Client: The target is phosphoribosylglycinamide formyltransferase 1 from Helicobacter, possibly just one domain of it: MVRFAQILILGNGNLPLWILKALQSSSYALQCASFKESNLSFFGNYCKKQKISYTNFTQSSALKDYLSSITQECLIISANNYYIFPPEILEKNTLKIINYHNSLLPAHRGLNAQMWSIFEEDKESGITWHCVNKDIDCGDIILQKHIDLGLEYTYFTLTQEQLKSAYNAFVEIKDKILEWNFDCTKQEHFKKSTLHLKKDLPNNGFLDTTWNTQKQWAFLRSMDCQKSGAIPLPKVMQNGKIYTILNYTKNEKDAIHLTLKESNE

The starting minibinder is: DRDRDDRRRLLRLLRRDTEFRRLLFRLIWEFRFALIFASESEREEYYEDFKDILKKLRKELRDDEDEDEDDRR

Structure prediction before any mutation:
């Protein structure tokens, strides 16, 4: 018995690909899409090879038109997706949308939640699957998984751990989602709730050498995307000049050593 | 000596092209990450995908080199 006429998997990277593979044995009609994904994507490449409907949208208006054209009951699985659903899409009764967020909502709404969790030295991070409403990352919580930050994660390694947790969590709730039959928890209003924008960086991207060693270490890890280009490289001011931090290490006495490159050279 | 010259040229391009390095690192990591949940048969499929995508990346690098030579003429 099928609840939805189709499922749209919308997202970037490996999470939507893993979810696609978890759903391929189902009787559902599957559609796939990305928003501003790389042309070198495994997700897109897999869809093309398997002749699964796939579109990589580069314009918000084109994706909105596509979503508006869906008239039958559709489950949208927003998995590592950066498209912001406009109100007219959220008002469609035939579209049911769940979204992955890489924090324990309501903490660290918006972008780069893993960066802020590390920089602010939170005791834990995690992931959330939630229903989508008009406010960014404010929808009812379906499931959360906790990640202990006692391990010294970086931006990069925490991101990967979160994506793995997100997939495992999706598999756990998959049947309930497909039947649209699950309990939700409203987000707690009294817990710390912050919104982080794409342009926001810890201390504007600059290491402050007056911080104690622990804070400097948290900043460096929070900005460490292993040069993937996901966020700008961290910087430091020394002797009136701006340097890009290319690498960082800590010795036995917790002294931090930096590898620097002068900004334009 | 031809192989040595080709290697030197490739290494120089990799060192000069920060965007190529970012794309290559991202591709390698995405490949390794894709394998975490892959079955035995899926591993071979992902490896073929990796080779296809890497070929596209190398083609982009070769096309940039050809454009540079044309600009000199």
């Amino acid at each position: 018995m099928v609840r939805f006429a189709q499922i749209l998997i919308l997202g970037n990277g490996n999470l939507p690909l893993w979810i696609l593979k978890a759903l391929q044995s189902s009787s559902y009609a599957l559609q796939c899409a990305s928003f501003k994904e790389s042309n070198l994507s495994f997700f897109g490449n897999y869809c093309k090879k398997q002749k699964i409907s796939y579109t990589n949208f580069t314009q918000s208006s084109a994706l909105k038109d596509y979503l508006s054209s869906i008239t039958q009951e559709c489950l949208i699985i927003s998995a590592n997706n950066y498209y912001i659903f406009p109100p007219e899409i959220l008002e469609k009764n035939t579209l049911k949308i769940i979204n992955y967020h890489n924090s324990l909502l309501p903490a660290h709404r918006g972008l780069n939640a893993q960066m802020w969790s590390i920089f602010e030295e939170d005791k834990e991070s995690g992931i959330t699957w939630h229903c989508v409403n008009k406010d960014i990352d404010c929808g009812d919580i379906i499931l959360q998984k906790h990640i202990d930050l006692g391990l010294e994660y970086t931006y990069f390694t925490l991101t990967q751990e979160q994506l793995k947790s997100a997939y495992n969590a999706f598999v756990e709730i998959k049947d309930k989602i497909l039947e649209w039959n699950f309990d939700c928890t409203k987000q707690e209003h009294f817990k710390k709730s912050t919104l982080h924008l794409k342009k926001d960086l810890p201390n504007n991207g600059f290491l402050d050498t007056t911080w104690n060693t622990q804070k400097q270490w948290a900043f460096l890890r929070s900005m460490d995307c292993q040069k993937s280009g996901a966020i700008p490289l961290p910087k430091v001011m020394q002797n009136g000049k701006i340097y890009t931090i290319l690498n960082y290490t800590k010795n036995e006495k917790d002294a931090i050593h930096l590898t620097l490159k002068e900004s334009n050279e | 000596d031809r192989d040595r010259d080709d290697r030197r040229r490739l290494l120089r391009l990799l060192r000069r092209d920060t965007e190529f390095r970012r794309l290559l690192f991202r591709l390698i990591w995405e490949f390794r990450f894709a394998l975490i949940f892959a079955s035995e048969s899926e591993r071979e499929e992902y490896y073929e995908d990796f080779k296809d995508i890497l070929k596209k990346l190398r083609k982009e690098l070769r096309d940039d080199e050809d454009e540079d030579e044309d600009d000199r003429r």

Consultant: Every structure and outcome here is a computed prediction, not a laboratory measurement.

Client: Which direction does binding move with aspartate in place of the binder's Glu30 and leucine in place of Glu42?

Consultant: Nowhere much; predicted binding stays flat, so the starting design remains the reference. The shorter Asp30 still touches the target's Asn14 and Phe42 but loses its hydrogen bonds to Asn14. Leu42 lies against the target's Lys21 without the old salt bridge. New contacts from the binder's Leu23 and Trp29 may compensate.

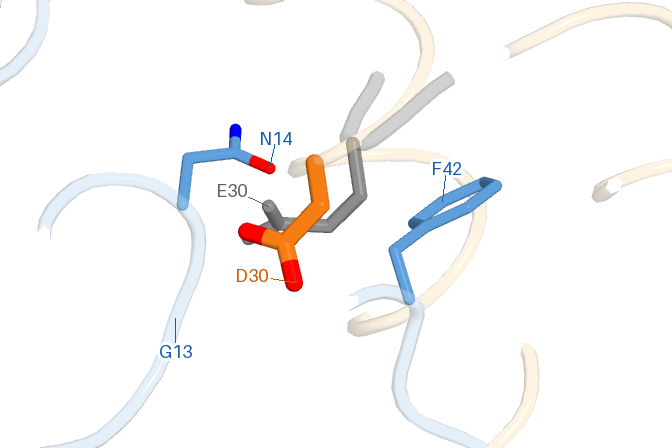
Aspartate in place of Glu30 near the target's Gly13, Asn14 and Phe42, with the old side chain gray, the new one orange and target residues blue. These views use one predicted model apiece and draw its polar contacts as dashes; the discussion ignores those that don't recur across predictions.

Client: What consequence do glutamine in place of Glu30 and methionine in place of Phe37 have?

Consultant: Practically none is predicted. Gln30 keeps the backbone hydrogen bond to the target's Asn14 and the contact with its Phe42. Met37 covers the target's Trp18, Lys164 and Tyr167 as the ring did, missing only Asn168. Both seem passable substitutes, but neither is kept.

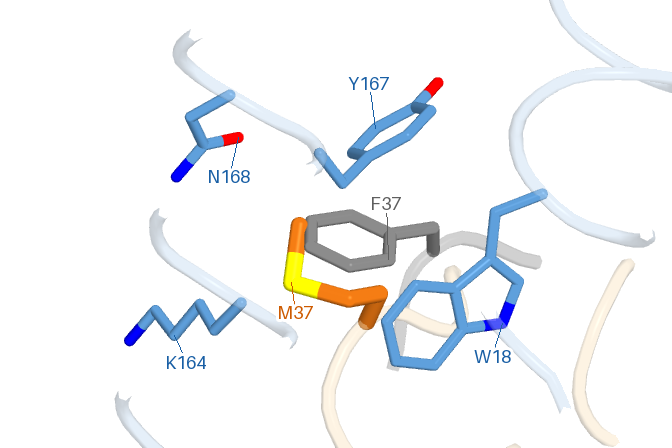
Methionine in place of Phe37, with the target's Trp18, Lys164, Tyr167 and Asn168.

Client: Is binding enhanced by leucine in place of Ile53?

Consultant: Yes, it is predicted to be enhanced, and this becomes the reference. On the binder's second helix, either side chain meets the target's Leu40, Phe42 and Asn45, so the contacts hardly explain the gain. Leucine generally suits helices better and may fit this largely hydrophobic patch more comfortably. The binder's Lys56 also reaches Leu40 now, although Glu30 loses a hydrogen bond to Asn14 and approaches the target's like-charged Glu37.

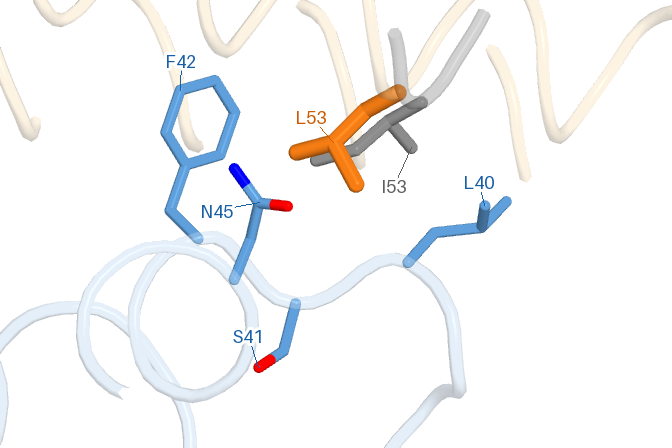
Leucine in place of Ile53, with the target's Leu40, Ser41, Phe42 and Asn45.

Client: Would a candidate with glycine in place of Trp29 and lysine in place of Phe37 outcompete the reference?

Consultant: No, the prediction is that it would lose. Glycine gives up nearly all the tryptophan's contact with the target's Phe156 and may loosen the first helix. Lys37 still meets the target's Trp18 and Tyr167, but no longer Lys164 or Asn168. Either change could be responsible.

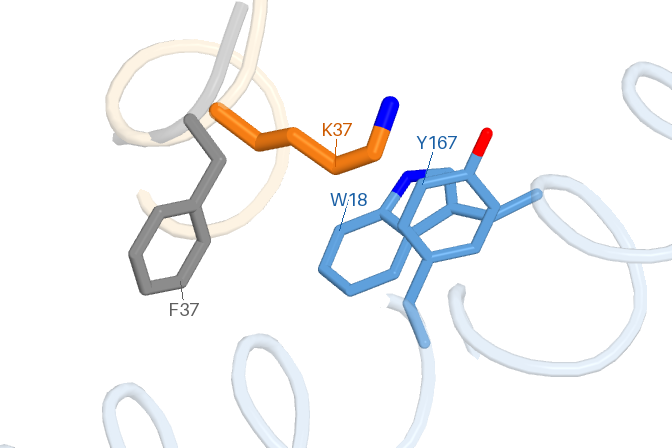
Lysine in place of Phe37 near the target's Trp18 and Tyr167, with the old binder overlaid on the new pose.

Client: Which way does binding move with only methionine in place of Phe37?

Consultant: It stays about level in the model, and the reference stands. Methionine again retains the target's Trp18, Lys164 and Tyr167 while dropping Asn168. This suggests the site accepts a sizeable hydrophobic side chain without requiring a ring.

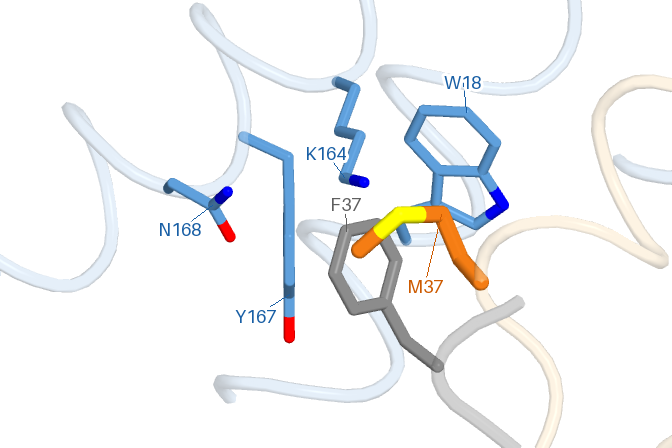
Methionine in place of Phe37, beside the target's Trp18, Lys164, Tyr167 and Asn168.

Client: What follows from valine in place of Ala34 and histidine in place of Glu42?

Consultant: Predicted binding becomes much weaker. Ala34 only grazes the target's Asn14, Leu17, Trp18 and Phe42; the bulkier valine presses against Asn14 and Phe42, perhaps crowding them. His42 loses the salt bridge to the target's Lys21 and finds no lasting partner. Leucine lost that bridge without evident harm, which casts suspicion on valine, though neither change is isolated.

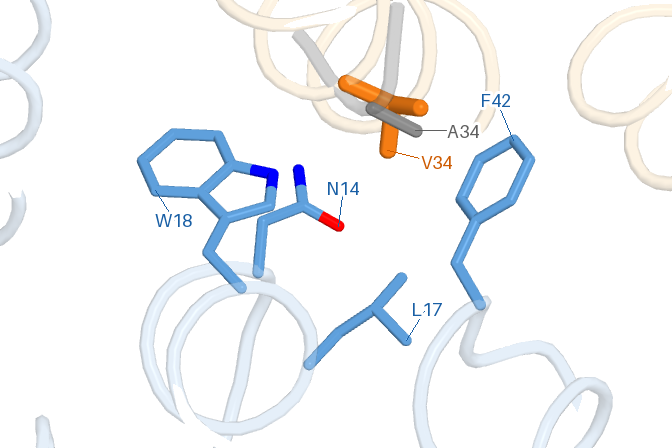
Valine in place of Ala34, with the target's Asn14, Leu17, Trp18 and Phe42.

Client: Do proline in place of Arg26 and tyrosine in place of Leu57 enhance binding?

Consultant: No, it is expected to diminish. Proline removes a salt bridge to the target's Glu37 and, lacking a backbone amide hydrogen, may distort the first helix. Tyr57 rests on the target's Leu40 just as leucine did. Proline is the likelier cause, but that is an inference.

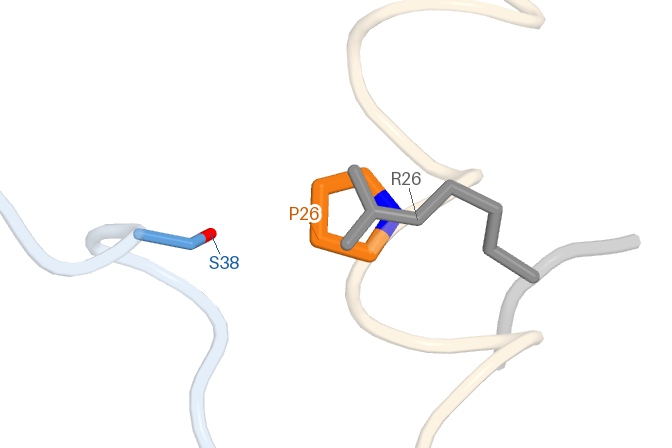
Proline in place of Arg26 near the target's Ser38, with the old binder overlaid on the new pose.

Client: Would aspartate in place of Glu42 and lysine in place of Leu57 outcompete the reference?

Consultant: No, this candidate is predicted to lose. Asp42 keeps the salt bridge to the target's Lys21, though it no longer nestles against that residue. Lys57 still touches the target's Leu40, but its charge may suit that hydrophobic neighbor poorly. The binder's Arg26 also loses its salt bridge, so the cause is uncertain.

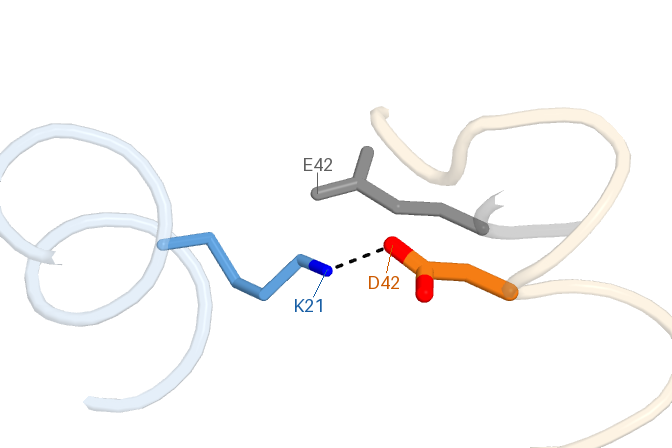
Aspartate in place of Glu42, with the target's Lys21.

Client: Where does binding go with glutamine in place of Arg73?

Consultant: Nowhere; the prediction is flat. This residue ends the binder's tail, and neither version makes lasting contact with the target, so its charge probably matters little.

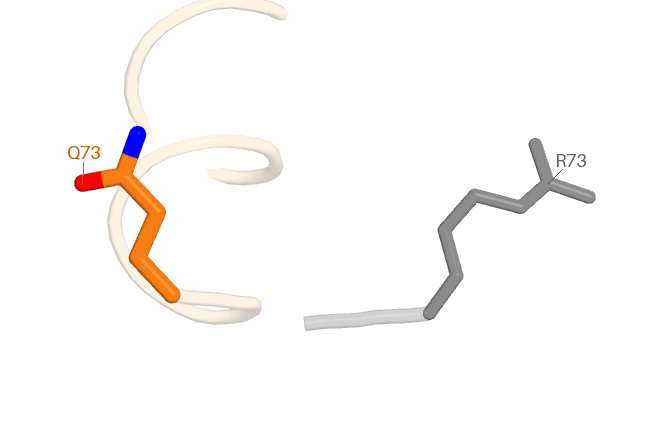
Glutamine in place of Arg73, with the old binder overlaid on the new pose and no target residue near enough to draw.

Client: What effect does leucine in place of Glu48 have?

Consultant: Essentially none on computed binding, so the reference stays. Glu48 merely brushes the target's Lys49, and leucine has no consistent contact. The position seems too peripheral to use a hydrophobic group.

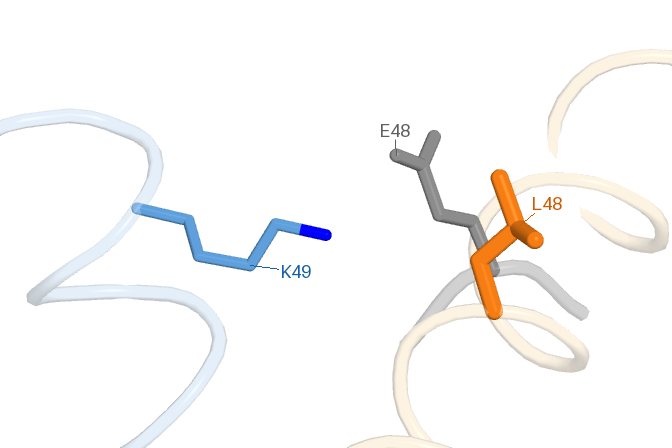
Leucine in place of Glu48, with the target's Lys49.

Client: Is binding enhanced by tyrosine in place of Phe33?

Consultant: No, modelled binding is diminished. Phe33 lies against the target's Trp18, Gln160 and Lys164. Tyrosine keeps the backbone hydrogen bond to Trp18 and gains a hydrogen bond to Gln160, but its packing shifts from Trp18 and Lys164 toward Asn14 and Phe156. The added hydroxyl may be awkward to accommodate, even with a bonding partner.

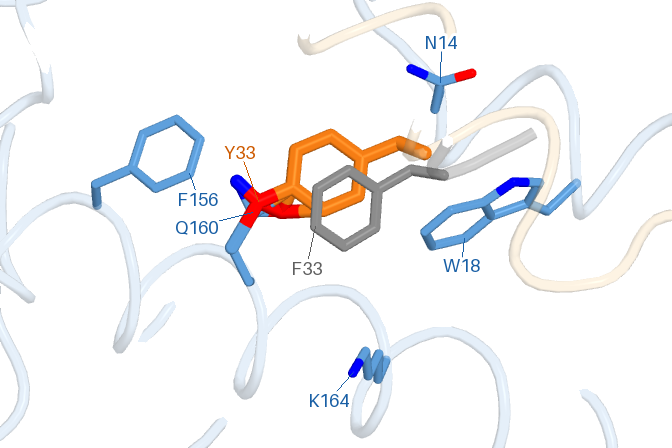
Tyrosine in place of Phe33, with the target's Asn14, Trp18, Phe156, Gln160 and Lys164.

Client: Would asparagine in place of the binder's Tyr46 and arginine in place of Leu53 beat the reference?

Consultant: No, it is predicted to lose badly, and the model cannot place the binder reliably. Arginine puts a long, charged side chain where leucine met the target's Leu40, Phe42 and Asn45, plausibly spoiling that patch. Tyr46 has only light target contacts, but removing its ring may also matter.

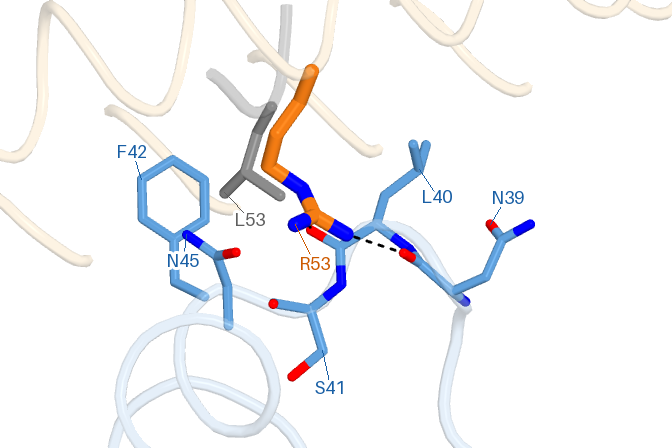
Arginine in place of Leu53, with the target's Leu40, Phe42 and Asn45.

Client: Which direction does binding move with alanine in place of Phe33 and aspartate in place of Glu42?

Consultant: Upward, by prediction, and both changes enter the reference. Ala33 gives up the ring's packing on the target's Trp18, Gln160 and Lys164, keeps the backbone hydrogen bond to Trp18 and touches Asn14. Asp42 preserves the salt bridge to Lys21. The binder's Ala34 and Tyr46 settle onto the target's Phe42, while Leu27 and Phe50 leave it. Less bulk at position 33 may let the helix seat better, which would fit the tyrosine result, but neither change is tested alone.

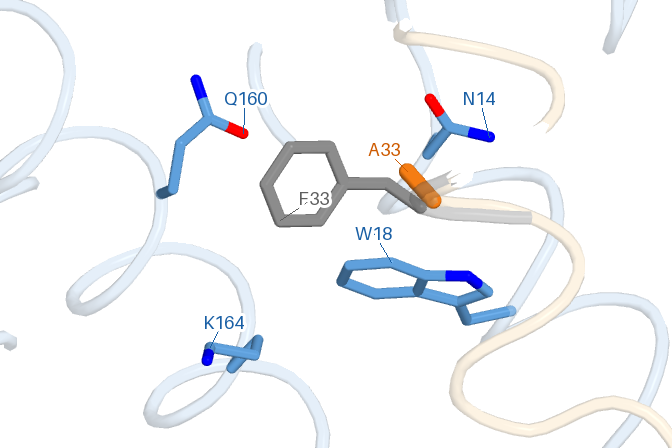
Alanine in place of Phe33, with the target's Asn14, Trp18, Gln160 and Lys164.

Client: What consequence does lysine in place of Phe37 have by itself?

Consultant: Binding is predicted to become far weaker. Lysine keeps the target's Trp18 and Tyr167 but loses Lys164 and Asn168, and the binder's Ala33 loses its hold on Asn14 and Trp18. Since methionine was tolerated earlier, the likely problem is a positive charge on this partly aromatic surface near Lys164.

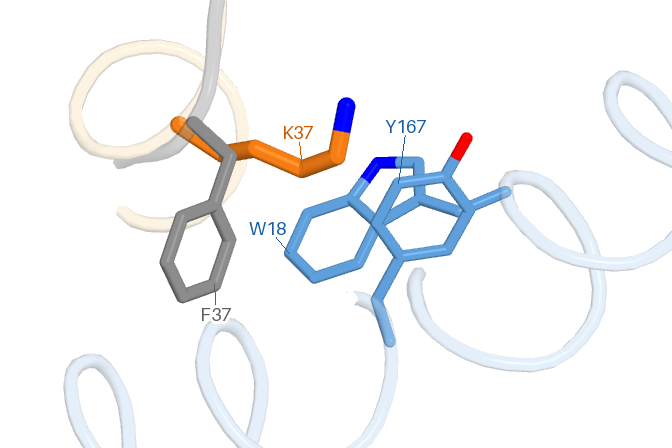
Lysine in place of Phe37 beside the target's Trp18 and Tyr167, with the old binder overlaid on the new pose.

Client: Do leucine in place of Arg22 and isoleucine in place of Lys56 enhance binding?

Consultant: No, predicted binding falls sharply. Arg22 skims the target's loop at Lys227, Ser228 and Gly229, while leucine skims only Ser228. Ile56 meets the target's Leu40 as lysine did. These small differences don't explain the drop, though the binder's Phe25, Glu30 and Ala33 also lose contacts, suggesting that the first helix shifts.

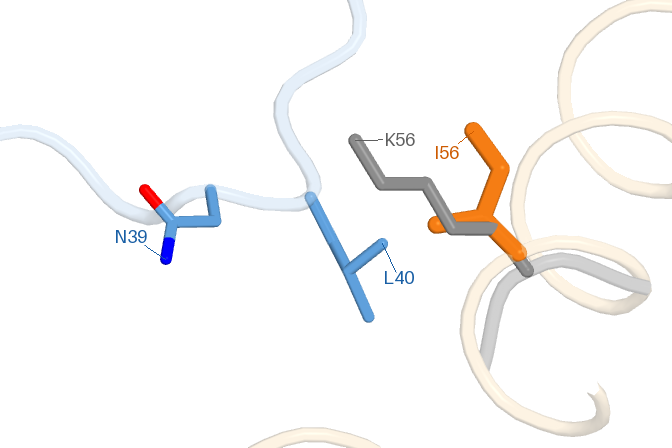
Isoleucine in place of Lys56, with the target's Asn39 and Leu40.

Client: Would valine in place of Glu30 outcompete the reference?

Consultant: No, it is expected to lose by a wide margin, with no dependable binding arrangement. Glu30 makes a backbone hydrogen bond to the target's Asn14, lies against its Phe42 and hydrogen bonds to that residue's backbone. Valine's branched, nonpolar side chain cannot hydrogen bond and may fit poorly. Aspartate and glutamine were tolerated in earlier paired changes, so polarity may matter more than charge.

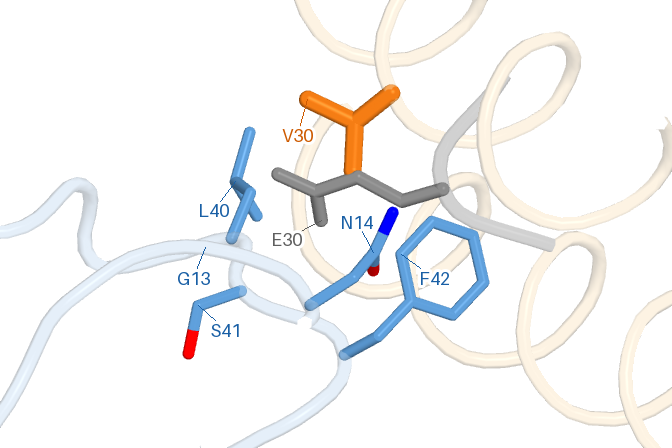
Valine in place of Glu30, with the target's Gly13, Asn14, Leu40, Ser41 and Phe42.

Client: Which way does binding move with serine in place of Arg22 and lysine in place of Phe37?

Consultant: Steeply downward in the prediction. Ser22 retains only a slight touch on the target's Ser228, and Lys37 again loses Lys164 and Asn168. Lysine alone gave a large drop, so it could account for this one; serine's contribution is unclear.

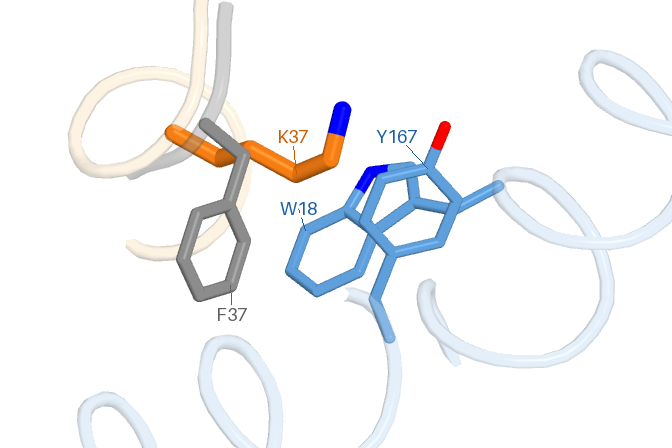
Lysine in place of Phe37 next to the target's Trp18 and Tyr167, with the old binder overlaid on the new pose.

Client: Which design comes out best overall?

Consultant: The one with leucine in place of Ile53, alanine in place of Phe33 and aspartate in place of Glu42. It is predicted to bind far better than the start, with a confidently modelled interface. Its sequence is: DRDRDDRRRLLRLLRRDTEFRRLLFRLIWEFRAALIFASESDREEYYEDFKDLLKKLRKELRDDEDEDEDDRR

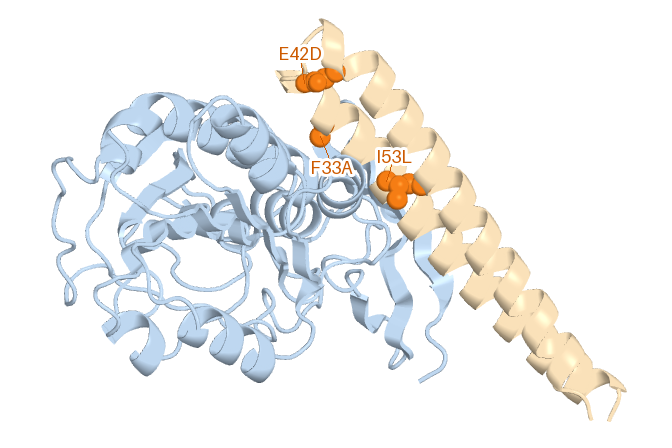
The whole final complex, with the target pale blue, the binder pale orange and the side chains that differ from the start as orange spheres.

Client: So what does this target want from a binder?

Consultant: The predictions favor hydrophobic cover on two patches. Binder position 37 suits phenylalanine or methionine against the target's Trp18, Lys164 and Tyr167, and position 53 suits leucine against its Leu40, Phe42 and Asn45. Between them, the models favor a polar residue at 30 and, less certainly, alanines at 33 and 34.

The binder's Phe25 and Trp29 add aromatic contact with the target's Phe156, and Lys56 and Leu57 cover its Leu40. Salt bridges join the binder's Arg26 to the target's Glu37, Asp42 to Lys21, and Asp49 and Asp52 to Lys49, though none is shown to be essential. Positions 48 and 73 appear to matter little.

The predictions argue most clearly against lysine at 37, valine at 30 and tyrosine at 33. Paired changes also counsel caution with charge at 53 or 57, extra bulk at 34, proline or glycine in the first helix, and replacing Arg22 and Lys56 together with hydrophobic residues.